Designing a minibinder against a DUF4116 domain-containing protein from Mycoplasmopsis cynos

This site asks a binder to cover a mostly helical, nonpolar surface while accommodating the lysines along its edge. Some of that surface is formed by alanine and glycine, which leave the target's backbone close to any incoming side chain. Every structure and every effect on binding described here is computed, and none is measured.

Target sequence: MALIAVKQNGLAFEFIDDKLKSNSDVAIEAFKQNGLALQFASESLRNSVLTARYAIVNNPKAIEFTTKKVKKDPEIMCILAKLGTHQKNDPDKILEECEVASNS

Starting 66-residue binder: MSPDEAFNELFDKVVEVIKERHPDKEEITEGFEAAMKGGPAVTIKFIVQLPDEVLEDVIEVYKAAA

Predicted starting complex, target first:
């Protein structure tokens, strides 16, 4: 139920069961639909590069709801920079490229 | 436009904003321009080490460009 709702409207994440607001699977699907759903995620998810990256690649304004740790992460800066170049990039490709670049 | 040229165009905008808002921090803009010569990956590693107030300006430029 929650997963279907957030896949249709990511901002429905605000109204899901509180125990699910720290569930990364549900949160990631919400972020893929609407990155601004990050504002309703738990502190732990907003402080996680592994989850926040999905929100930021969808909408770079989602960075406003993250923590200093996330804002200083090279993978996150790579994502923001690629979005700012306006080159046609598939979100999944951006995520993959920035993950690889940050690990080398 | 090549990917490197697109990054340099974006990074030039960032340097301009830093110069405007932080004219007393010439060492930062000089370091930024030097990092750009090493390519986007080197530049990003430089960016994440910036003082918080400068980093927030970089983020604002990125959001406006996207």
């Amino acid at each position: 139920m929650a997963l279907i709702a957030v896949k249709q409207n990511g901002l429905a994440f605000e109204f899901i069961d509180d125990k699910l607001k720290s569930n990364s699977d549900v949160a990631i699907e919400a972020f893929k639909q609407n990155g601004l759903a990050l504002q309703f995620a738990s502190e732990s998810l907003r402080n996680s590069v592994l989850t926040a990256r999905y929100a930021i690649v969808n909408n770079p304004k989602a960075i406003e709801f993250t923590t200093k740790k996330v804002k200083k992460d090279p993978e996150i800066m790579c994502i923001l920079a690629k979005l700012g170049t306006h080159q046609k990039n598939d979100p999944d490709k951006i995520l993959e490229e920035c993950e690889v670049a940050s690990n080398s | 436009m090549s990917p490197d040229e697109a990054f340099n165009e974006l990074f030039d905008k960032v340097v301009e904003v830093i110069k405007e808002r932080h004219p007393d921090k010439e060492e930062i803009t000089e370091g930024f321009e030097a990092a750009m010569k090493g390519g986007p990956a080197v530049t990003i590693k430089f960016i994440v080490q910036l003082p918080d107030e400068v980093l927030e300006d970089v983020i604002e430029v990125y959001k406006a460009a996207a």

The binder's helix 1 lies over target Ala81 to Gln87, helix 3 over target Pro74, Met77 and Cys78, and helix 4 runs from target Lys68, Lys71 and Lys72 toward Gly84. Mutations are always in the binder, and each step is compared with the parent sequence, the best design up to that point.

Step 1. L55D/A66L changes Leu55 in helix 4, which rests against target Lys72, and the terminal Ala66, which touches target Pro60 and Leu83. Predicted affinity decreases sharply, and the pair is dropped. The model cannot place the binder reliably. Removing a hydrophobic side chain at 55 may be costly even beside a lysine, though Leu66 could also be responsible.

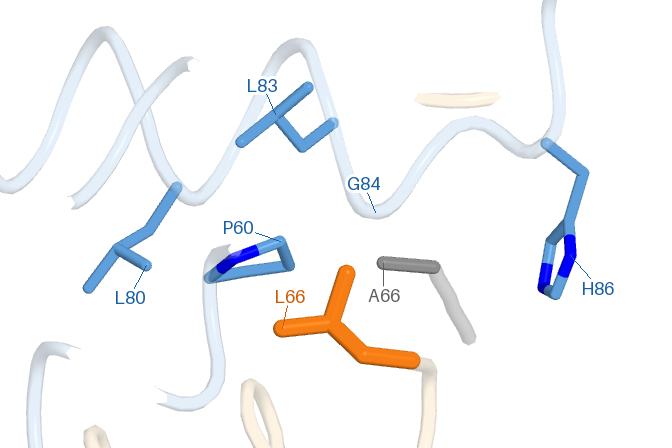
A66L near target Pro60, Leu83 and Gly84, with the old side chain gray, the new one orange and target residues blue. Dashes in these pictures mark polar contacts in a single prediction; the text counts only contacts that most of the models share.

Step 2. In F7L/E56M, Phe7 of helix 1 initially covers target Ala81, Lys82 and Thr85, while Glu56 of helix 4 pairs with target Lys71. The variant is far less likely to bind, by the model, and is discarded. No dependable complex emerges. Methionine cannot form the salt bridge, a plausible cause that is not separable from the change at 7.

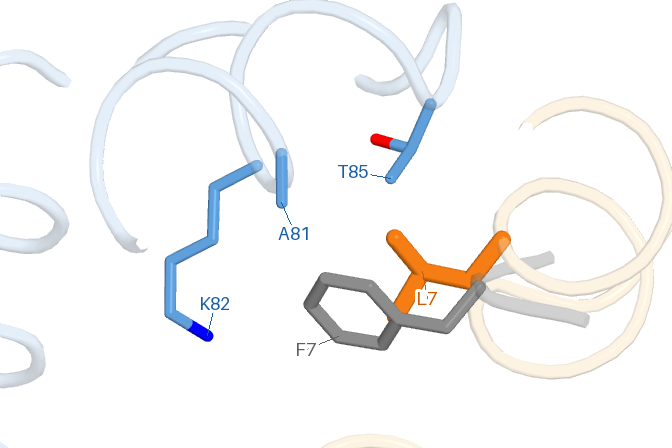
F7L beside target Ala81, Lys82 and Thr85.

Step 3. M1A/V48A shortens Met1, which makes a backbone hydrogen bond to target Gln87, and Val48 of helix 3, which sits against target Lys72, Pro74 and Met77. The pair is predicted to weaken binding and is not kept. Ala1 has no lasting contact and Ala48 reaches only Pro74, suggesting an underfilled interface.

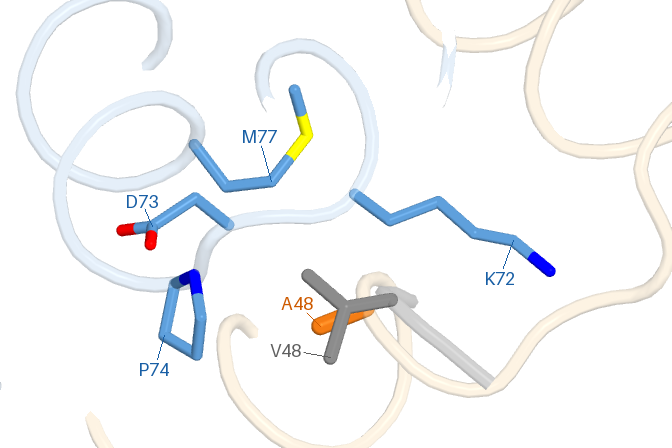
V48A among target Lys72, Pro74 and Met77.

Step 4. V48G/A66S removes the same valine side chain and adds a hydroxyl to Ala66, the neighbor of target Pro60 and Leu83. The result is expected to be a weaker binder, so the parent sequence stands. Gly48 only grazes Lys72, and Ser66 loses Leu83. As with alanine, position 48 seems too small for its space.

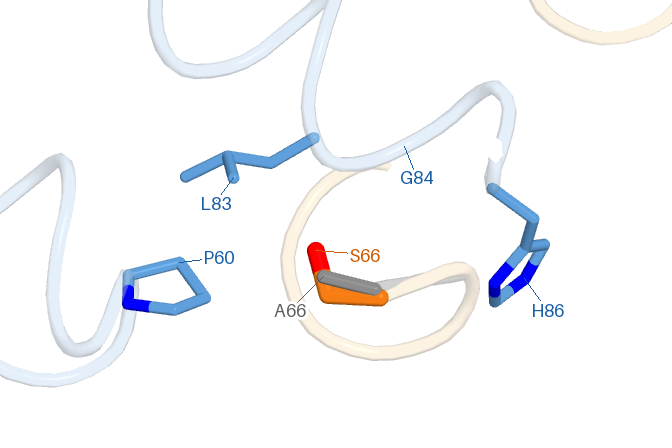
A66S near target Pro60 and Leu83.

Step 5. F7M/K63I replaces the ring over target Ala81, Lys82 and Thr85, along with Lys63 of helix 4, which touches target Ile63 and pairs with target Glu64. Predicted affinity increases, and both mutations enter the parent sequence. Met7 keeps the ring's partners, while binder Ile63 settles against target Pro60 and Lys61, and Ala66 leaves Pro60. Nonpolar packing may outweigh the lost salt bridge, but neither mutation is tested alone.

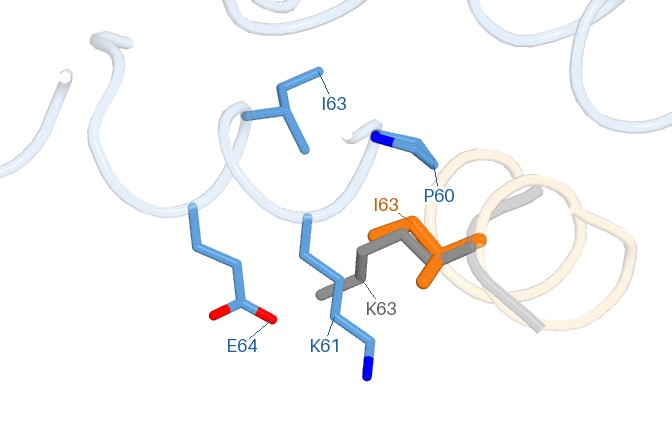
K63I beside target Pro60, Lys61, Ile63 and Glu64.

Step 6. L10M/A65L alters Leu10 of helix 1, lying on target Ala81 and Gly84, and Ala65 of helix 4, which touches Gly84 and makes a backbone hydrogen bond to target His86. This is predicted to be deleterious and is set aside. Met10 loses Gly84, and Leu65 loses the hydrogen bond. The glycine surface may leave little room for reshaping these side chains.

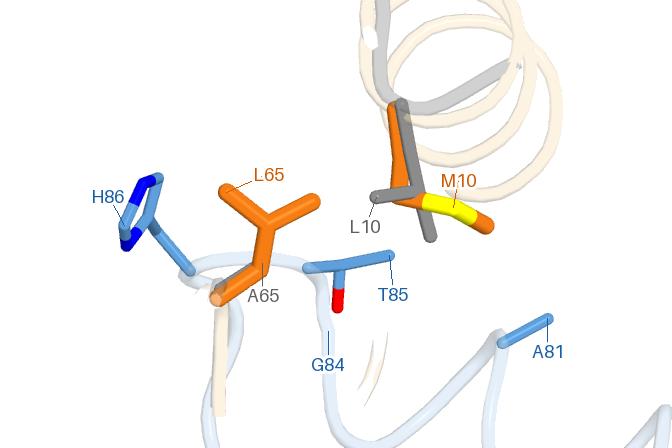
L10M/A65L around target Ala81, Gly84 and His86.

Step 7. I47K/A65I changes Ile47 of helix 3, a partner of target Met77, and again enlarges Ala65 beside target Gly84 and His86. Predicted affinity falls steeply, and neither mutation stays. The binder's placement becomes uncertain. A charge against methionine and crowding at 65 are both possible causes.

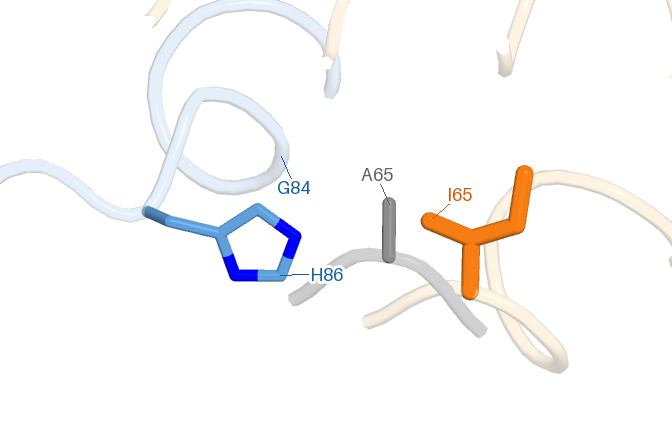
A65I beside target Gly84 and His86.

Step 8. L55W/A66I enlarges Leu55, on target Lys72, and Ala66, on target Leu83. The pair is predicted to be neutral, leaving the parent sequence unchanged. Trp55 meets target Lys71, Lys72 and Met77 and hydrogen-bonds to the Lys71 backbone, while Ile66 adds Pro60 and Gly84. However, the binder shifts, and Ala6 and Met7 lose contacts, perhaps offsetting the gains. This tolerance of bulk at 66 makes Asp55 the likelier problem in step 1.

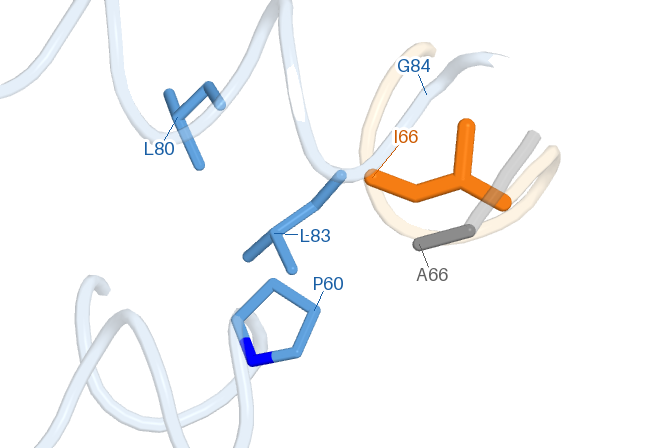
A66I among target Pro60, Leu83 and Gly84.

Step 9. P3L/L10F changes two helix 1 residues: Pro3, which just brushes target Gln87, and Leu10, on target Ala81 and Gly84. By the model, the variant is less likely to bind, and it is dropped. Leu3 makes only glancing contacts. Phe10 keeps Gly84 but gives up Ala81 to binder Phe11, and Ala65 loses Gly84, as though the ring disturbs a close fit.

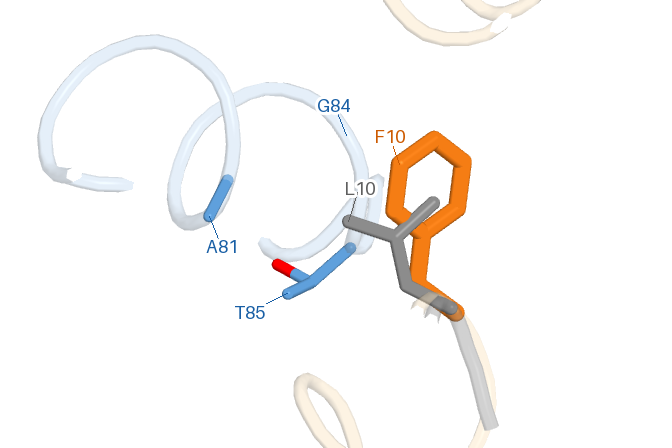
L10F over target Ala81, Gly84 and Thr85.

Step 10. L55F/I59V pairs a change at Leu55, on target Lys72, with one at Ile59, which spans target Ile63, Lys71 and Met77 from helix 4. It is predicted to weaken binding greatly and is rejected. Phe55 adds Lys71 and Met77, but Val59 retains only Met77, and binder Glu56 loses its salt bridge to Lys71. Since tryptophan was tolerated at 55, the shorter valine is the stronger suspect.

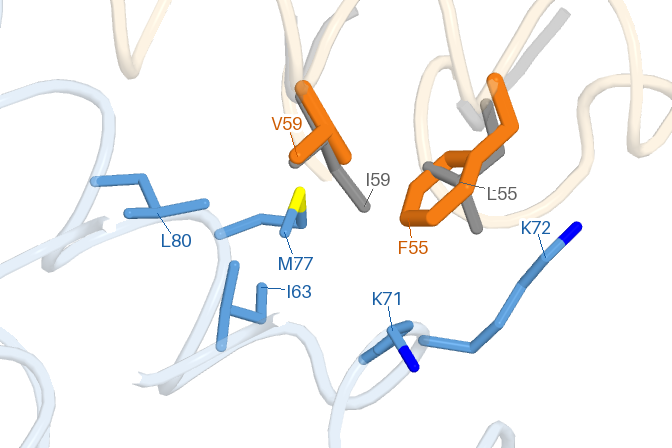
L55F/I59V near target Ile63, Lys71, Lys72 and Met77.

Step 11. A6N/K45Y replaces Ala6 of helix 1, against target Thr85 and Gln87, and Lys45 of helix 3, which skims target Ser104. Predicted affinity decreases, so the parent sequence is retained. Asn6 keeps only Thr85, while Tyr45 gains target Pro74. This exchange of contacts does not clearly explain the decline.

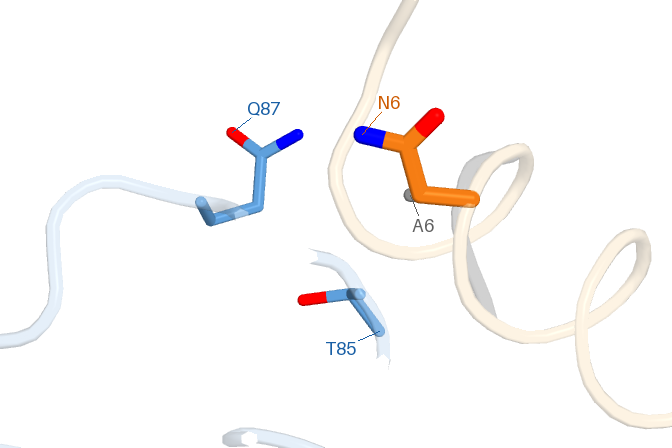
A6N beside target Thr85 and Gln87.

Step 12. L10F/V48R revisits Leu10, on target Ala81 and Gly84, and Val48, on target Lys72, Pro74 and Met77. The variant is expected to be a much weaker binder and goes no further. The model finds no convincing arrangement. Arginine brings bulk and positive charge next to Lys72, probably compounding any strain from Phe10.

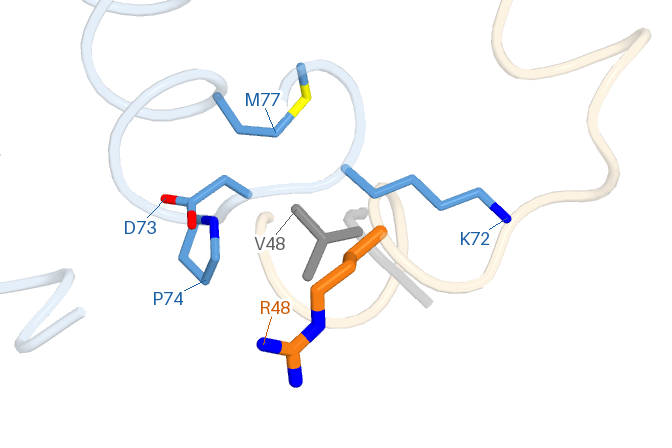
V48R among target Lys72, Asp73, Pro74 and Met77.

Step 13. K45A/I59V trims Lys45, only just in reach of target Ser104, and Ile59, on target Ile63, Lys71 and Met77. The pair is predicted to be strongly deleterious and is discarded. Ala45 makes no stable contact, and Val59 holds only target Ile63. Binder Tyr62 loses Met77, and the Glu56 salt bridge again disappears. The repeat suggests that isoleucine's extra carbon helps seat helix 4.

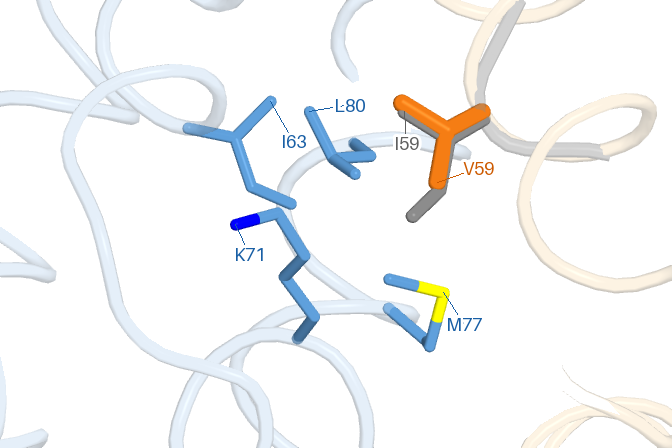
I59V near target Ile63, Lys71 and Met77.

Step 14. A6H/I44Y places rings at Ala6, beside target Thr85 and Gln87, and at Ile44 of helix 3, on target Pro74, Met77 and Cys78. It is predicted to strengthen binding and becomes the parent sequence. His6 adds a hydrogen bond to Gln87, and Tyr44 extends to target Ala81 while keeping its earlier partners. Binder Lys45 and Val48 gain Pro74 and Asp73, respectively. Broader coverage by helix 3, the hydrogen bond, or both may account for the gain.

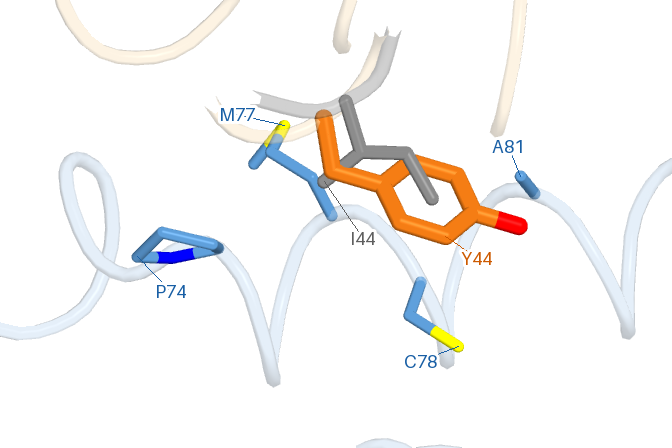
I44Y over target Pro74, Met77, Cys78 and Ala81.

Step 15. H6A/Y62L reverts His6, with its hydrogen bond to target Gln87, and replaces Tyr62 of helix 4, which covers target Met77, Leu80 and Ala81. Predicted affinity increases, and both mutations are carried forward. Ala6 touches only Thr85 and Leu62 only Leu80, while Ile59 moves from Met77 to Leu80. Histidine thus appears dispensable. The contacts do not explain the gain, though leucine might fit better now that Tyr44 also reaches Ala81.

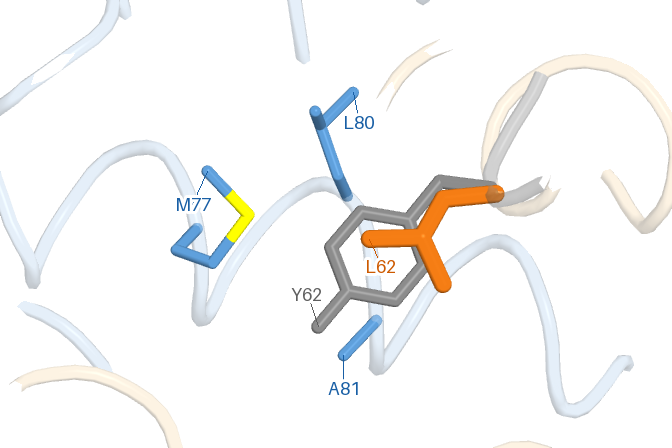
Y62L beside target Met77, Leu80 and Ala81.

Step 16. P3L/I47M changes Pro3, at the fringe of target Gln87, and Ile47, on target Met77. Predicted affinity is essentially unchanged, and the pair is not adopted. Leu3 lies against target Thr85 and Gln87, and Met47 keeps Met77, which gains Ile59 but loses Val48. Position 47 seems to accept another nonpolar chain, and the tolerated Leu3 points toward Phe10 as the liability in step 9.

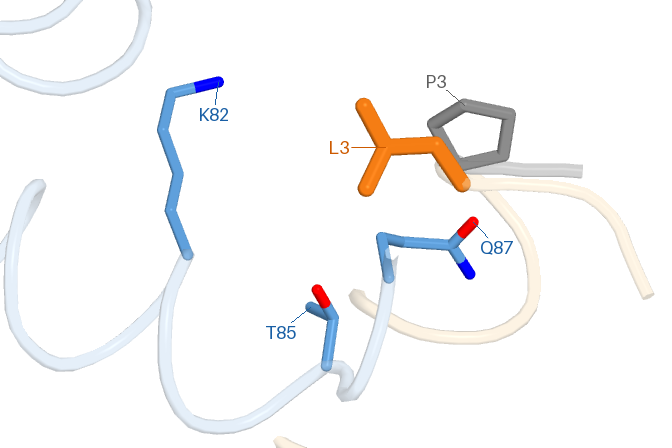
P3L near target Lys82, Thr85 and Gln87.

Step 17. I59Y/A66H enlarges Ile59, now on target Ile63, Lys71 and Leu80, and Ala66, which touches target Leu83 and makes a backbone hydrogen bond to His86. The variant is expected to be a weaker binder and is not kept. Tyr59 adds Met77 and a hydrogen bond to the Lys71 backbone, but the Glu56 salt bridge breaks, and His66 trades both its partners for Pro60. Like valine, tyrosine may disturb the geometry around Lys71.

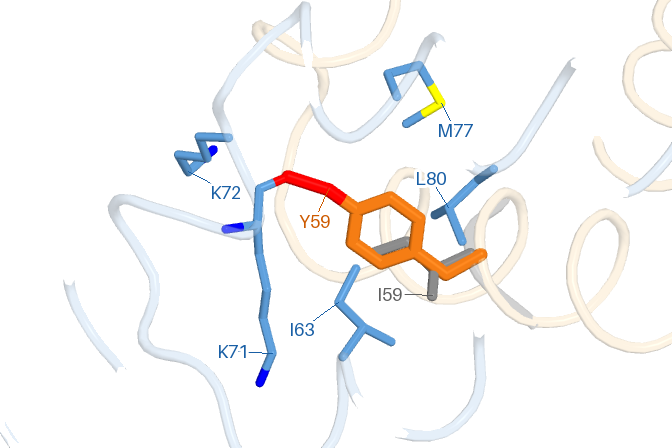
I59Y among target Ile63, Lys71, Met77 and Leu80.

Step 18. A6L/A65T alters Ala6, on target Thr85, and Ala65, on target Gly84 with its backbone hydrogen bond to His86. The pair is predicted to be neutral, so the parent sequence remains. Leu6 adds target Gln87, and Thr65 preserves both interactions. Threonine may be compact enough here where leucine and isoleucine seem not to be.

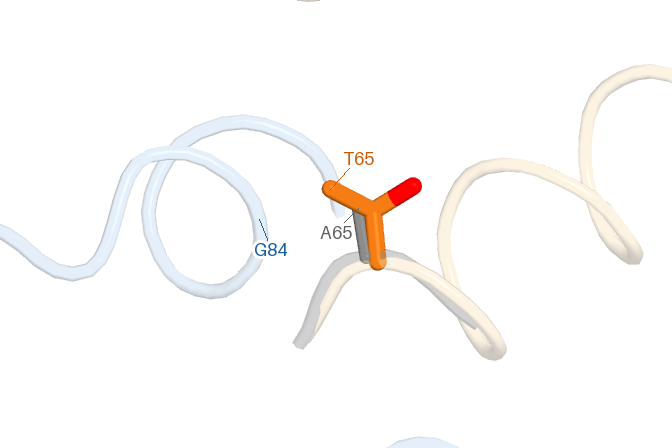
A65T beside target Gly84.

The best design comes from step 15 and carries F7M/I44Y/Y62L/K63I. It is expected to be a much stronger binder than the starting design, and its interface is modelled with confidence.

Final sequence: MSPDEAMNELFDKVVEVIKERHPDKEEITEGFEAAMKGGPAVTYKFIVQLPDEVLEDVIEVLIAAA

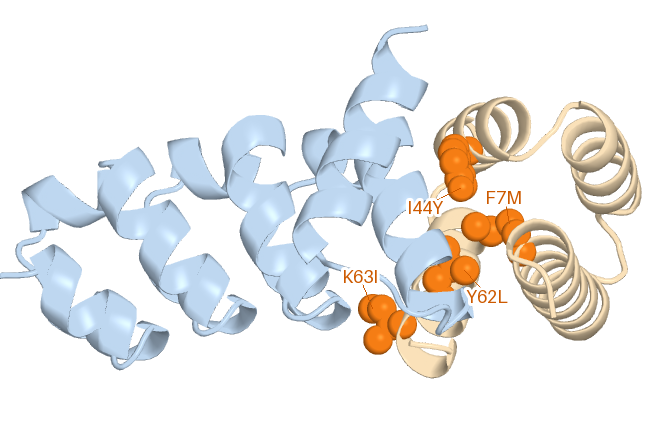
The final complex, with the target pale blue, the binder pale orange and side chains that differ from the start as orange spheres.

The predictions favor well-fitted nonpolar side chains bordered by acidic ones, although paired mutations leave individual contributions inferred. On the binder, Tyr44, Val48 and isoleucine or methionine at 47 cover the patch around target Pro74 and Met77. Ile59 and Leu62 meet target Leu80, and binder Ile63 covers target Pro60 and Lys61. Met7 and Leu10 lie across target Ala81, while alanine or threonine at 65 fits against Gly84 and keeps the backbone bond to His86. Binder Asp52 pairs with target Lys68 and Lys72, and Glu56 with Lys71; every variant that loses the latter bridge is predicted to bind more weakly.

The model disfavors variants with a charge at 47, 48 or 55, a smaller residue at 48, valine or tyrosine at 59, methionine or phenylalanine at 10, or a large aliphatic residue at 65. Positions 3 and 6 are more permissive, but extra contacts alone do not reliably increase predicted affinity.